Q: The target is an MmcQ-like protein from Actinomycetota.

Target sequence: MDADALIDYCLAKPGAYLDYPFGVDVAVVKVKAPTQSSGRIFAQVALIGGVPSATLSCDPATAVTYRQLYPGVVVRGYHCPPVQQPYFNTLPLAGDVPDDDIIELADIAYDVVVAKLPKYRQRELAEATGGTASTRP

Starting binder: GKKLIDKAIELYEEAKKAPNDKKLIAKITKILKEMEEPIIEEAKKVPLSEDERNLVMEVLFEPYIMEMLLSQ

In silico complex, binder last:
């Protein structure tokens, strides 16, 4: 999958935004609700050993499943804090992982991070996307 | 005294000023990883607002973003 295509896919998600803390070499995709002062990382895209690669948030069970499905290709995200290690995978974007699986992992990454936000911020993100029309009294 | 979180932010800003100095980036990355457990312990000592908790999590992620740069 093309790295720019993955970044664009991630950026289409509600509250997603792009950061380049070290210029164009490392793309960091974050999500923030409208009332947050700063966001939370759900994806990173950079070259690892000359190979375009993504590091994606994930729930622990799905993370283990994908590492077992693609052994030696999908690896534990070593670009993550130890307290978060169960919650990240790193994978190449060079065709070793099918695009449909990469898209599923990107969706999971966003959902896992959003689910950790307080409920009112989750509602803000849902309303920012035009999700639920107001029918309340 | 300056909080460990403030020191980590300062080191990250220094790293961002010299993104091509791979030796400096690697040195700061190691220091920030060593600060991880102390920062977590400092954060546990007081109730944190949600924005303060988000800041702690972003700060803890800093050395891992820098590792991506070192992997170029």
């Amino acid at each position: 999958m093309d790295a720019d295509a993955l970044i664009d896919y991630c950026l289409a998600k509600p509250g997603a935004y792009l950061d380049y803390p070290f210029g164009v070499d490392v793309a960091v995709v974050k999500v923030k609700a409208p009332t947050q002062s700063s966001g939370r990382i759900f994806a990173q895209v950079a070259l690892i050993g000359g190979v375009p690669s993504a590091t994606l948030s994930c729930d622990p069970a799905t993370a283990v499943t994908y590492r077992q499905l693609y052994p030696g290709v999908v690896v534990r995200g070593y670009h993550c804090p130890p307290v978060q290690q169960p919650y990240f995978n790193t994978l190449p974007l060079a065709g070793d992982v099918p695009d449909d699986d990469i898209i599923e992992l990107a969706d999971i990454a966003y959902d896992v991070v959003v689910a950790k936000l307080p409920k009112y911020r989750q509602r803000e993100l849902a309303e920012a996307t035009g999700g639920t029309a107001s029918t309340r009294p | 005294g300056k909080k460990l979180i403030d020191k980590a932010i300062e080191l990250y800003e220094e790293a961002k000023k010299a993104p091509n100095d791979k030796k400096l980036i690697a040195k700061i990355t190691k220091i920030l990883k060593e600060m991880e457990e102390p920062i977590i312990e400092e954060a546990k000592k007081v109730p944190l607002s949600e924005d303060e908790r988000n800041l702690v999590m972003e700060v803890l992620f800093e050395p891992y973003i820098m590792e991506m740069l070192l992997s170029q």

All structures and binding effects here are computed rather than measured.

In the first round, what is the predicted outcome of K16Q+I65Q+M68F? The starting binder has no reliable pose, so the old contacts are unknown.

A: Impaired predicted binding. Placement stays uncertain, leaving no contacts to explain the drop.

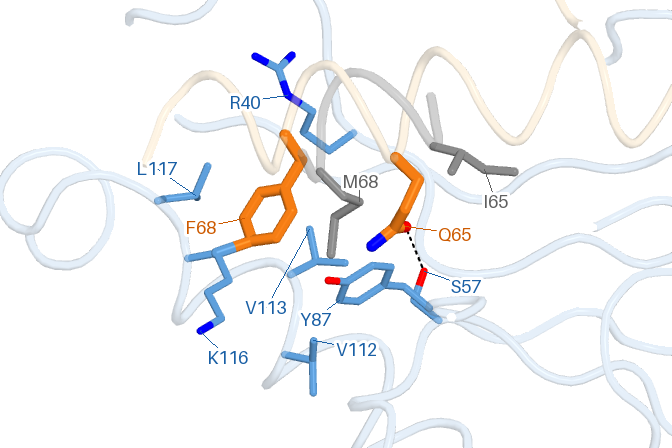
M68F and I65Q near target Tyr87, Val112 and Lys116, with the old binder overlaid on the new pose, old side chains gray, new ones orange and target residues blue. In every panel, a dashed line is a polar contact in that particular model; only those that persist from model to model count as bonds in the text.

Q: Say we engineer E36F+D51L+N54D into the starting binder, again with no known contacts. Gain, loss or no real change?

A: A predicted loss. This variant also fails to settle on the target, so the cause is unclear.

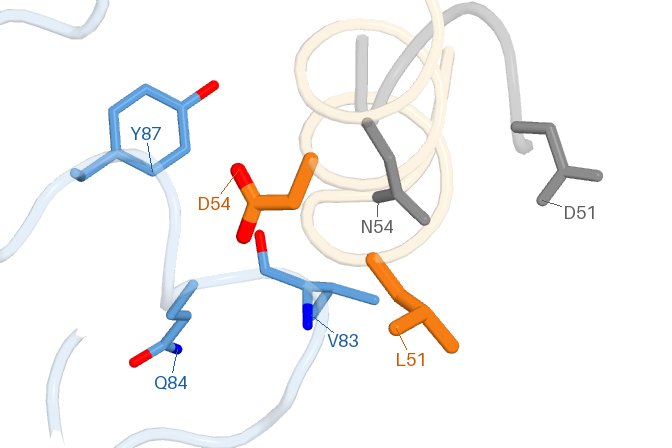
N54D and D51L near target Val83, Gln84 and Tyr87, with the old binder overlaid on the new pose.

Q: How does E58D+F61Y, in the still unplaced third helix, affect binding strength?

A: Predicted strength increases, and a credible pose appears. Binder Asp58 forms a salt bridge with target Lys30, while Tyr61 nestles against target Phe22, Cys80, Pro81 and Phe88. A charge pair beside an aromatic contact plausibly anchors the helix, though neither mutation is tested alone. This becomes the current lead.

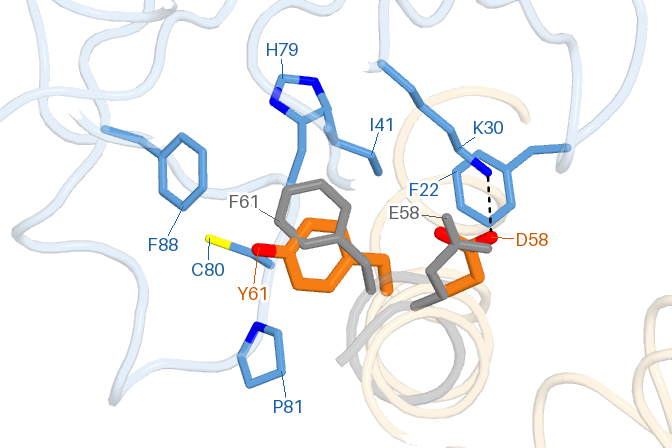
F61Y and E58D with target Phe22, Lys30, Cys80, Pro81 and Phe88.

Q: Should I prioritize N54S+L55I? Binder Asn54 hydrogen-bonds to the backbone of target Ser38 and Gly39; Leu55 has no lasting contact.

A: No, predicted binding falls sharply and the pose becomes unreliable. Serine may be too short to reach that loop, though Ile55 could also disturb the helix.

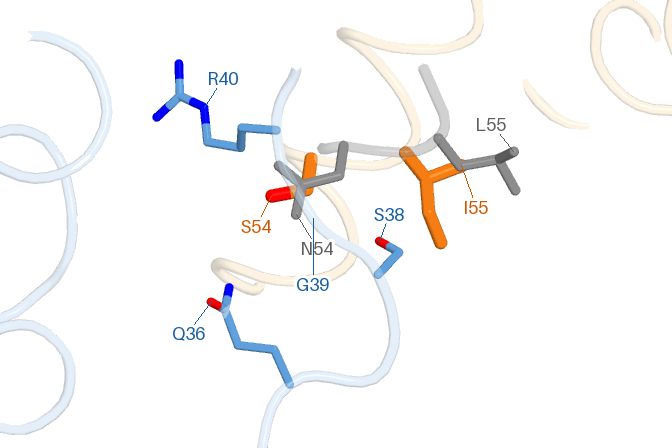
N54S and L55I beside target Ser38, Gly39 and Arg40.

Q: What outcome is expected for D58K+L60V? Binder Asp58 pairs with target Lys30, and Leu60 only grazes target Pro81.

A: Severely impaired binding, with no dependable pose. A positive charge facing target Lys30 probably turns attraction into repulsion; valine's share is unknown.

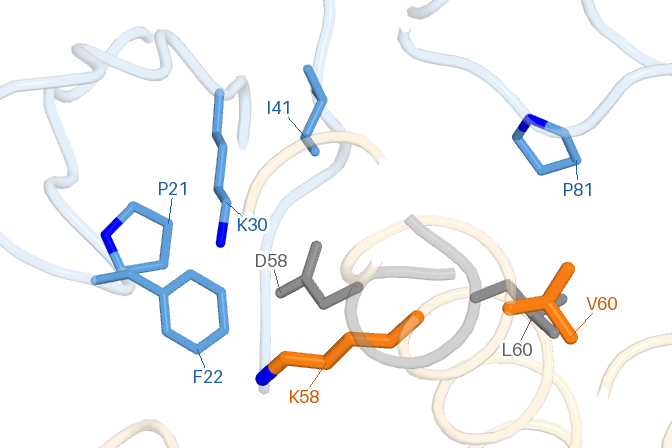
D58K and L60V near target Lys30 and Pro81.

Q: Suppose we introduce L60K+Y61T. Binder Leu60 skims target Pro81, and Tyr61 rests on target Phe22, Cys80, Pro81 and Phe88. Gain, loss or neither?

A: A large predicted loss, and the pose dissolves. Threonine is probably too small to cover that hydrophobic patch, and Lys60 adds a charge beside it.

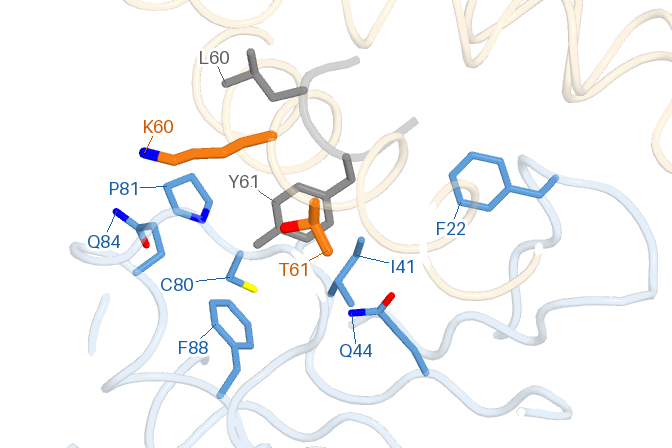
Y61T and L60K with target Phe22, Cys80, Pro81 and Phe88.

Q: What is the impact of E50D+D58T+L60F? Binder Glu50 touches target Pro118 and pairs with Arg121, Asp58 pairs with target Lys30, and Leu60 brushes target Pro81.

A: Predicted strength drops steeply, and placement is uncertain. Both salt bridges may suffer, since Asp50 has less reach and Thr58 has no charge, but the three effects cannot be separated.

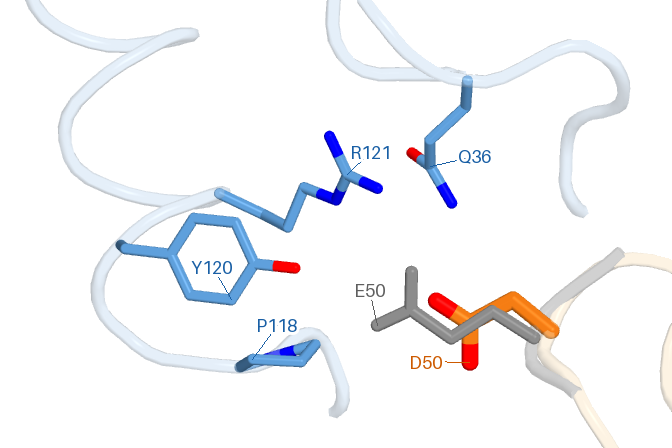
E50D near target Pro118 and Arg121, with the variant overlaid on the earlier design's pose.

Q: Is M57E+E62Y+I65V worth prioritizing? Binder Met57 has no stable partner, Glu62 lies against target Phe22, and Ile65 touches target Phe22 and His79.

A: Yes, predicted binding rises greatly, making this the current lead. Binder Glu57 gains a salt bridge to target Arg40. Tyr62 meets target Phe22, likely a better match for that ring than a carboxylate, and Val65 keeps isoleucine's partners. Binder Tyr61 also gains a hydrogen bond to target Gln84. The credit belongs to the combination.

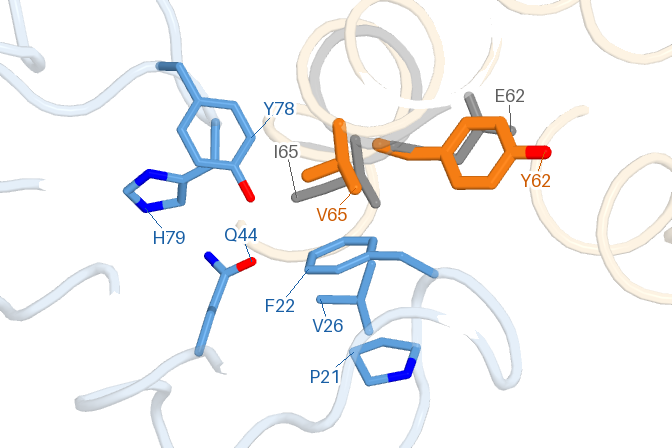
I65V and E62Y around target Phe22 and His79.

Q: How would you characterise N54L+Y64F? Binder Asn54 hydrogen-bonds to target Ser38 and Gly39, and Tyr64 lies along target His79, Cys80, Pro81 and Pro82.

A: Predicted binding is impaired. Phe64 keeps the same partners, whereas Leu54 sits against the target loop without hydrogen-bonding to it. Losing the amide is the likelier cause.

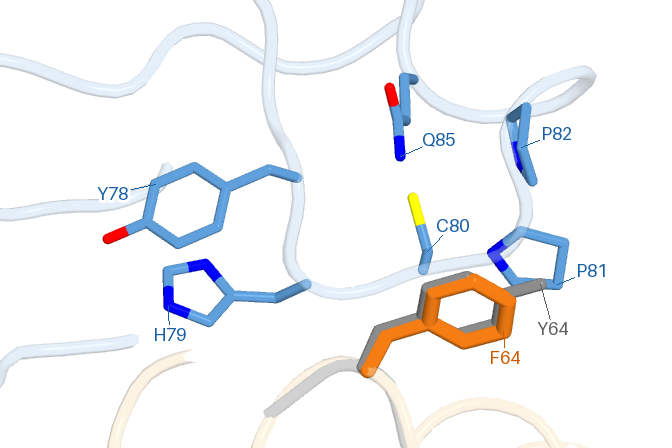
Y64F against target His79, Cys80, Pro81 and Pro82.

Q: Say we make V65M+Q72F. Binder Val65 touches target Phe22 and His79; terminal Gln72 touches target Ile48 and hydrogen-bonds to the backbone of Leu47 and Gly49. Gain, loss or little change?

A: A heavy predicted loss. Met65 keeps its partners and adds target Val26, but Phe72 has no persistent contact, and binder Leu69 leaves target Asp25. Without the amide, the binder's end probably comes loose, though methionine might also crowd the site.

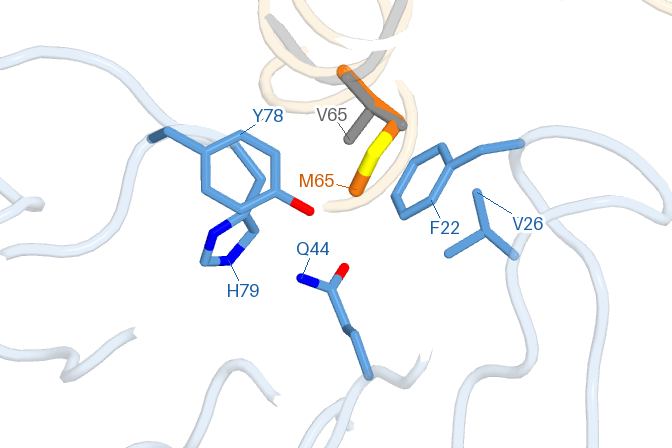
V65M among target Phe22, Val26 and His79.

Q: What does P47N+D58E do to binding strength? Binder Pro47, in a loop, has no regular contact. Asp58 touches target Pro21 and pairs with Lys30, close to the like-charged Asp19.

A: Predicted strength increases, and this becomes the current lead. The restored Glu58 keeps those neighbours and also reaches target Phe22, so its extra length may help, although binder Tyr61 loses its bond to target Gln84. Asn47 stays clear of the target; any contribution is presumably indirect.

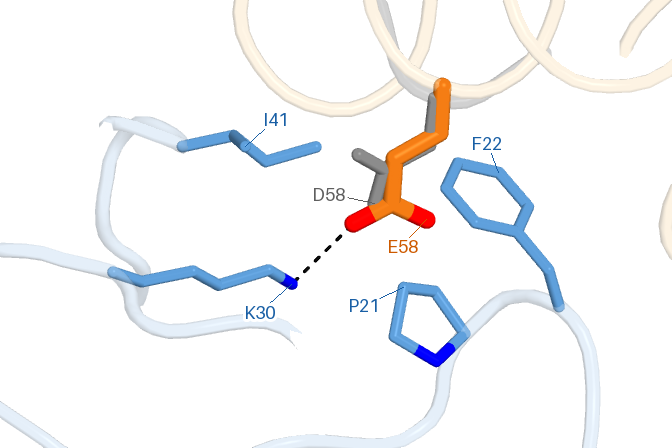
D58E with target Pro21, Phe22 and Lys30.

Q: Should Y64L+Q72L be a priority? Binder Tyr64 covers target His79 through Pro82, and Gln72 bonds to the target backbone at Leu47 and Gly49.

A: No, predicted binding falls a long way. Leu64 touches only target Tyr78, Leu72 has no steady partner, and binder Glu50 and Asn54 each lose a hydrogen bond. Either mutation could be responsible, though this again removes the terminal amide.

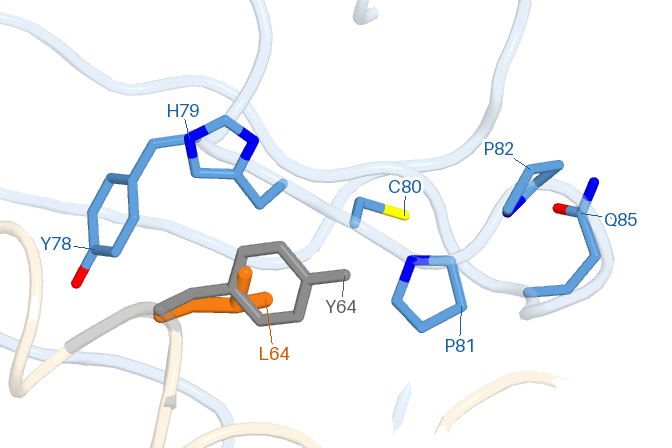
Y64L near target Tyr78, His79, Pro81 and Pro82.

Q: What outcome is predicted for N54Q+E58K? Binder Asn54 bonds to target Ser38 and Gly39; Glu58 pairs with target Lys30 and touches Pro21 and Phe22.

A: Greatly impaired binding. Gln54 still bonds to target Ser38 but loses the backbone bonds. Lys58 reaches the backbone of target Gly39, yet sits beside Lys30, and binder Glu57 loses its bridge to target Arg40. Charge repulsion and an overlong amide probably both contribute.

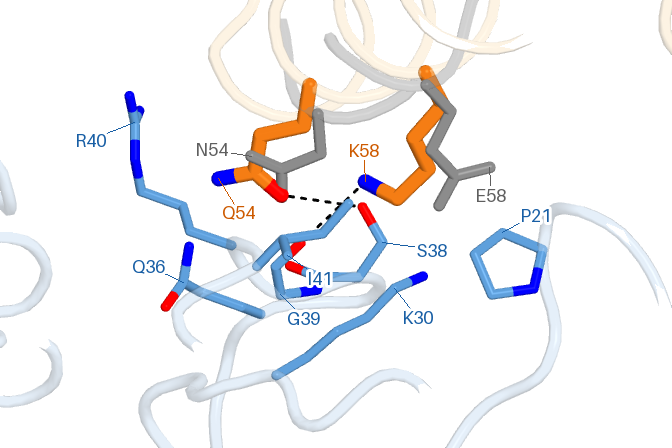
E58K and N54Q with target Lys30, Ser38, Gly39 and Arg40.

Q: And if we engineer E36R+Y64L? Binder Glu36, in the second helix, touches target Pro81, while Tyr64 spans target His79 through Pro82. Gain, loss or neither?

A: No real predicted change, so the current lead stays. Arg36 bonds to the backbone of target Gln84, and Leu64 finds target Tyr78, Cys80 and Phe88. Leucine therefore seems tolerable, pointing to Q72L in the earlier loss, unless Arg36 compensates here.

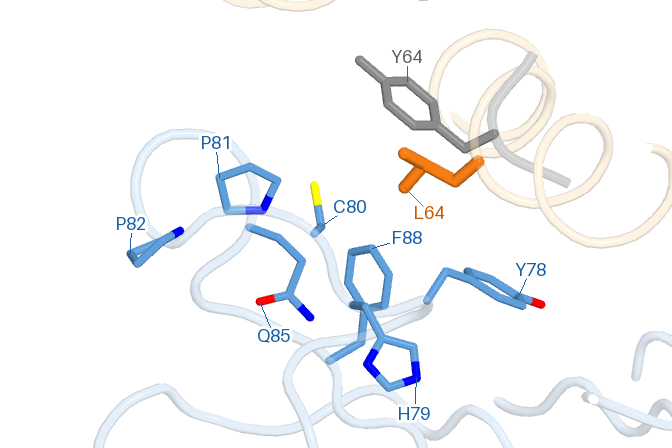
Y64L with target Tyr78, Cys80 and Phe88.

Q: What is the impact of Y61M+V65I? Binder Tyr61 contacts target Phe22, Ile41, His79 and Cys80; Val65 contacts target Phe22 and His79.

A: Predicted strength is essentially unaffected, and neither mutation is kept. Met61 trades target Cys80 for Phe88, and Ile65 retains both partners. Hydrophobic bulk at position 61 apparently can serve without a ring.

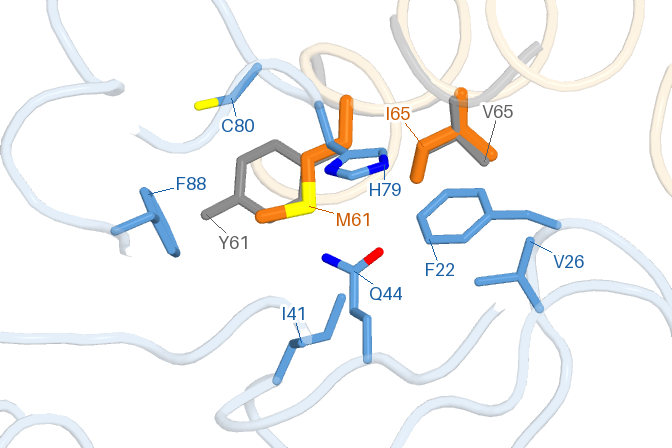
Y61M and V65I among target Phe22, Ile41, His79 and Phe88.

Q: Should I prioritize E58Y+Q72M? Binder Glu58 pairs with target Lys30, and Gln72 holds the target backbone at Leu47 and Gly49.

A: No, predicted binding falls. Tyr58 packs against target Pro21, Phe22 and Ile41, but offers Lys30 a hydrogen bond in place of a salt bridge. Met72 loses steady contact. The added packing apparently cannot offset these losses.

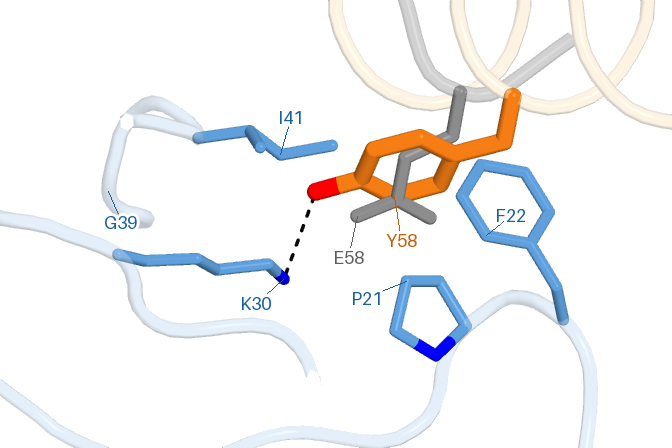
E58Y with target Pro21, Phe22, Lys30 and Ile41.

Q: Which design comes out best?

A: The lead from round eleven, predicted to bind far better than the start, with a confident interface. It carries P47N+M57E+F61Y+E62Y+I65V, and position 58 is back to glutamate.

Final binder: GKKLIDKAIELYEEAKKAPNDKKLIAKITKILKEMEEPIIEEAKKVNLSEDERNLVEEVLYYPYVMEMLLSQ

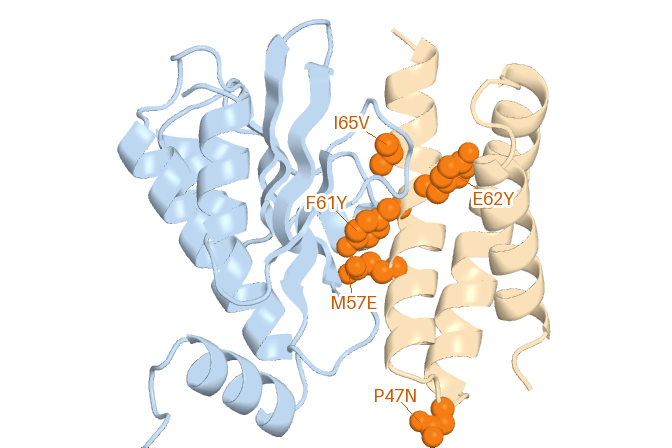
The final complex, with the target pale blue, the binder pale orange and side chains that differ from the start as orange spheres.

Q: What does this target want from a binder?

A: The predictions favor one helix with a hydrophobic face flanked by polar contacts. Binder Tyr61, Tyr62, Tyr64 and Val65 cover target Phe22 and the stretch from His79 to Pro82. This face allows some variation: Met61 with Ile65, or Leu64 with Arg36.

The polar positions appear stricter. The predictions favor acids at binder positions 50, 57 and 58, facing target Arg121, Arg40 and Lys30. They also favor Asn54 for the backbone of target Ser38 and Gly39, and Gln72 for that of target Leu47 and Gly49.

They disfavor lysine or a neutral residue at 58, a small polar residue at 61, replacing Asn54, and hydrophobic residues at 72. Every round combines mutations, so these preferences remain inferences.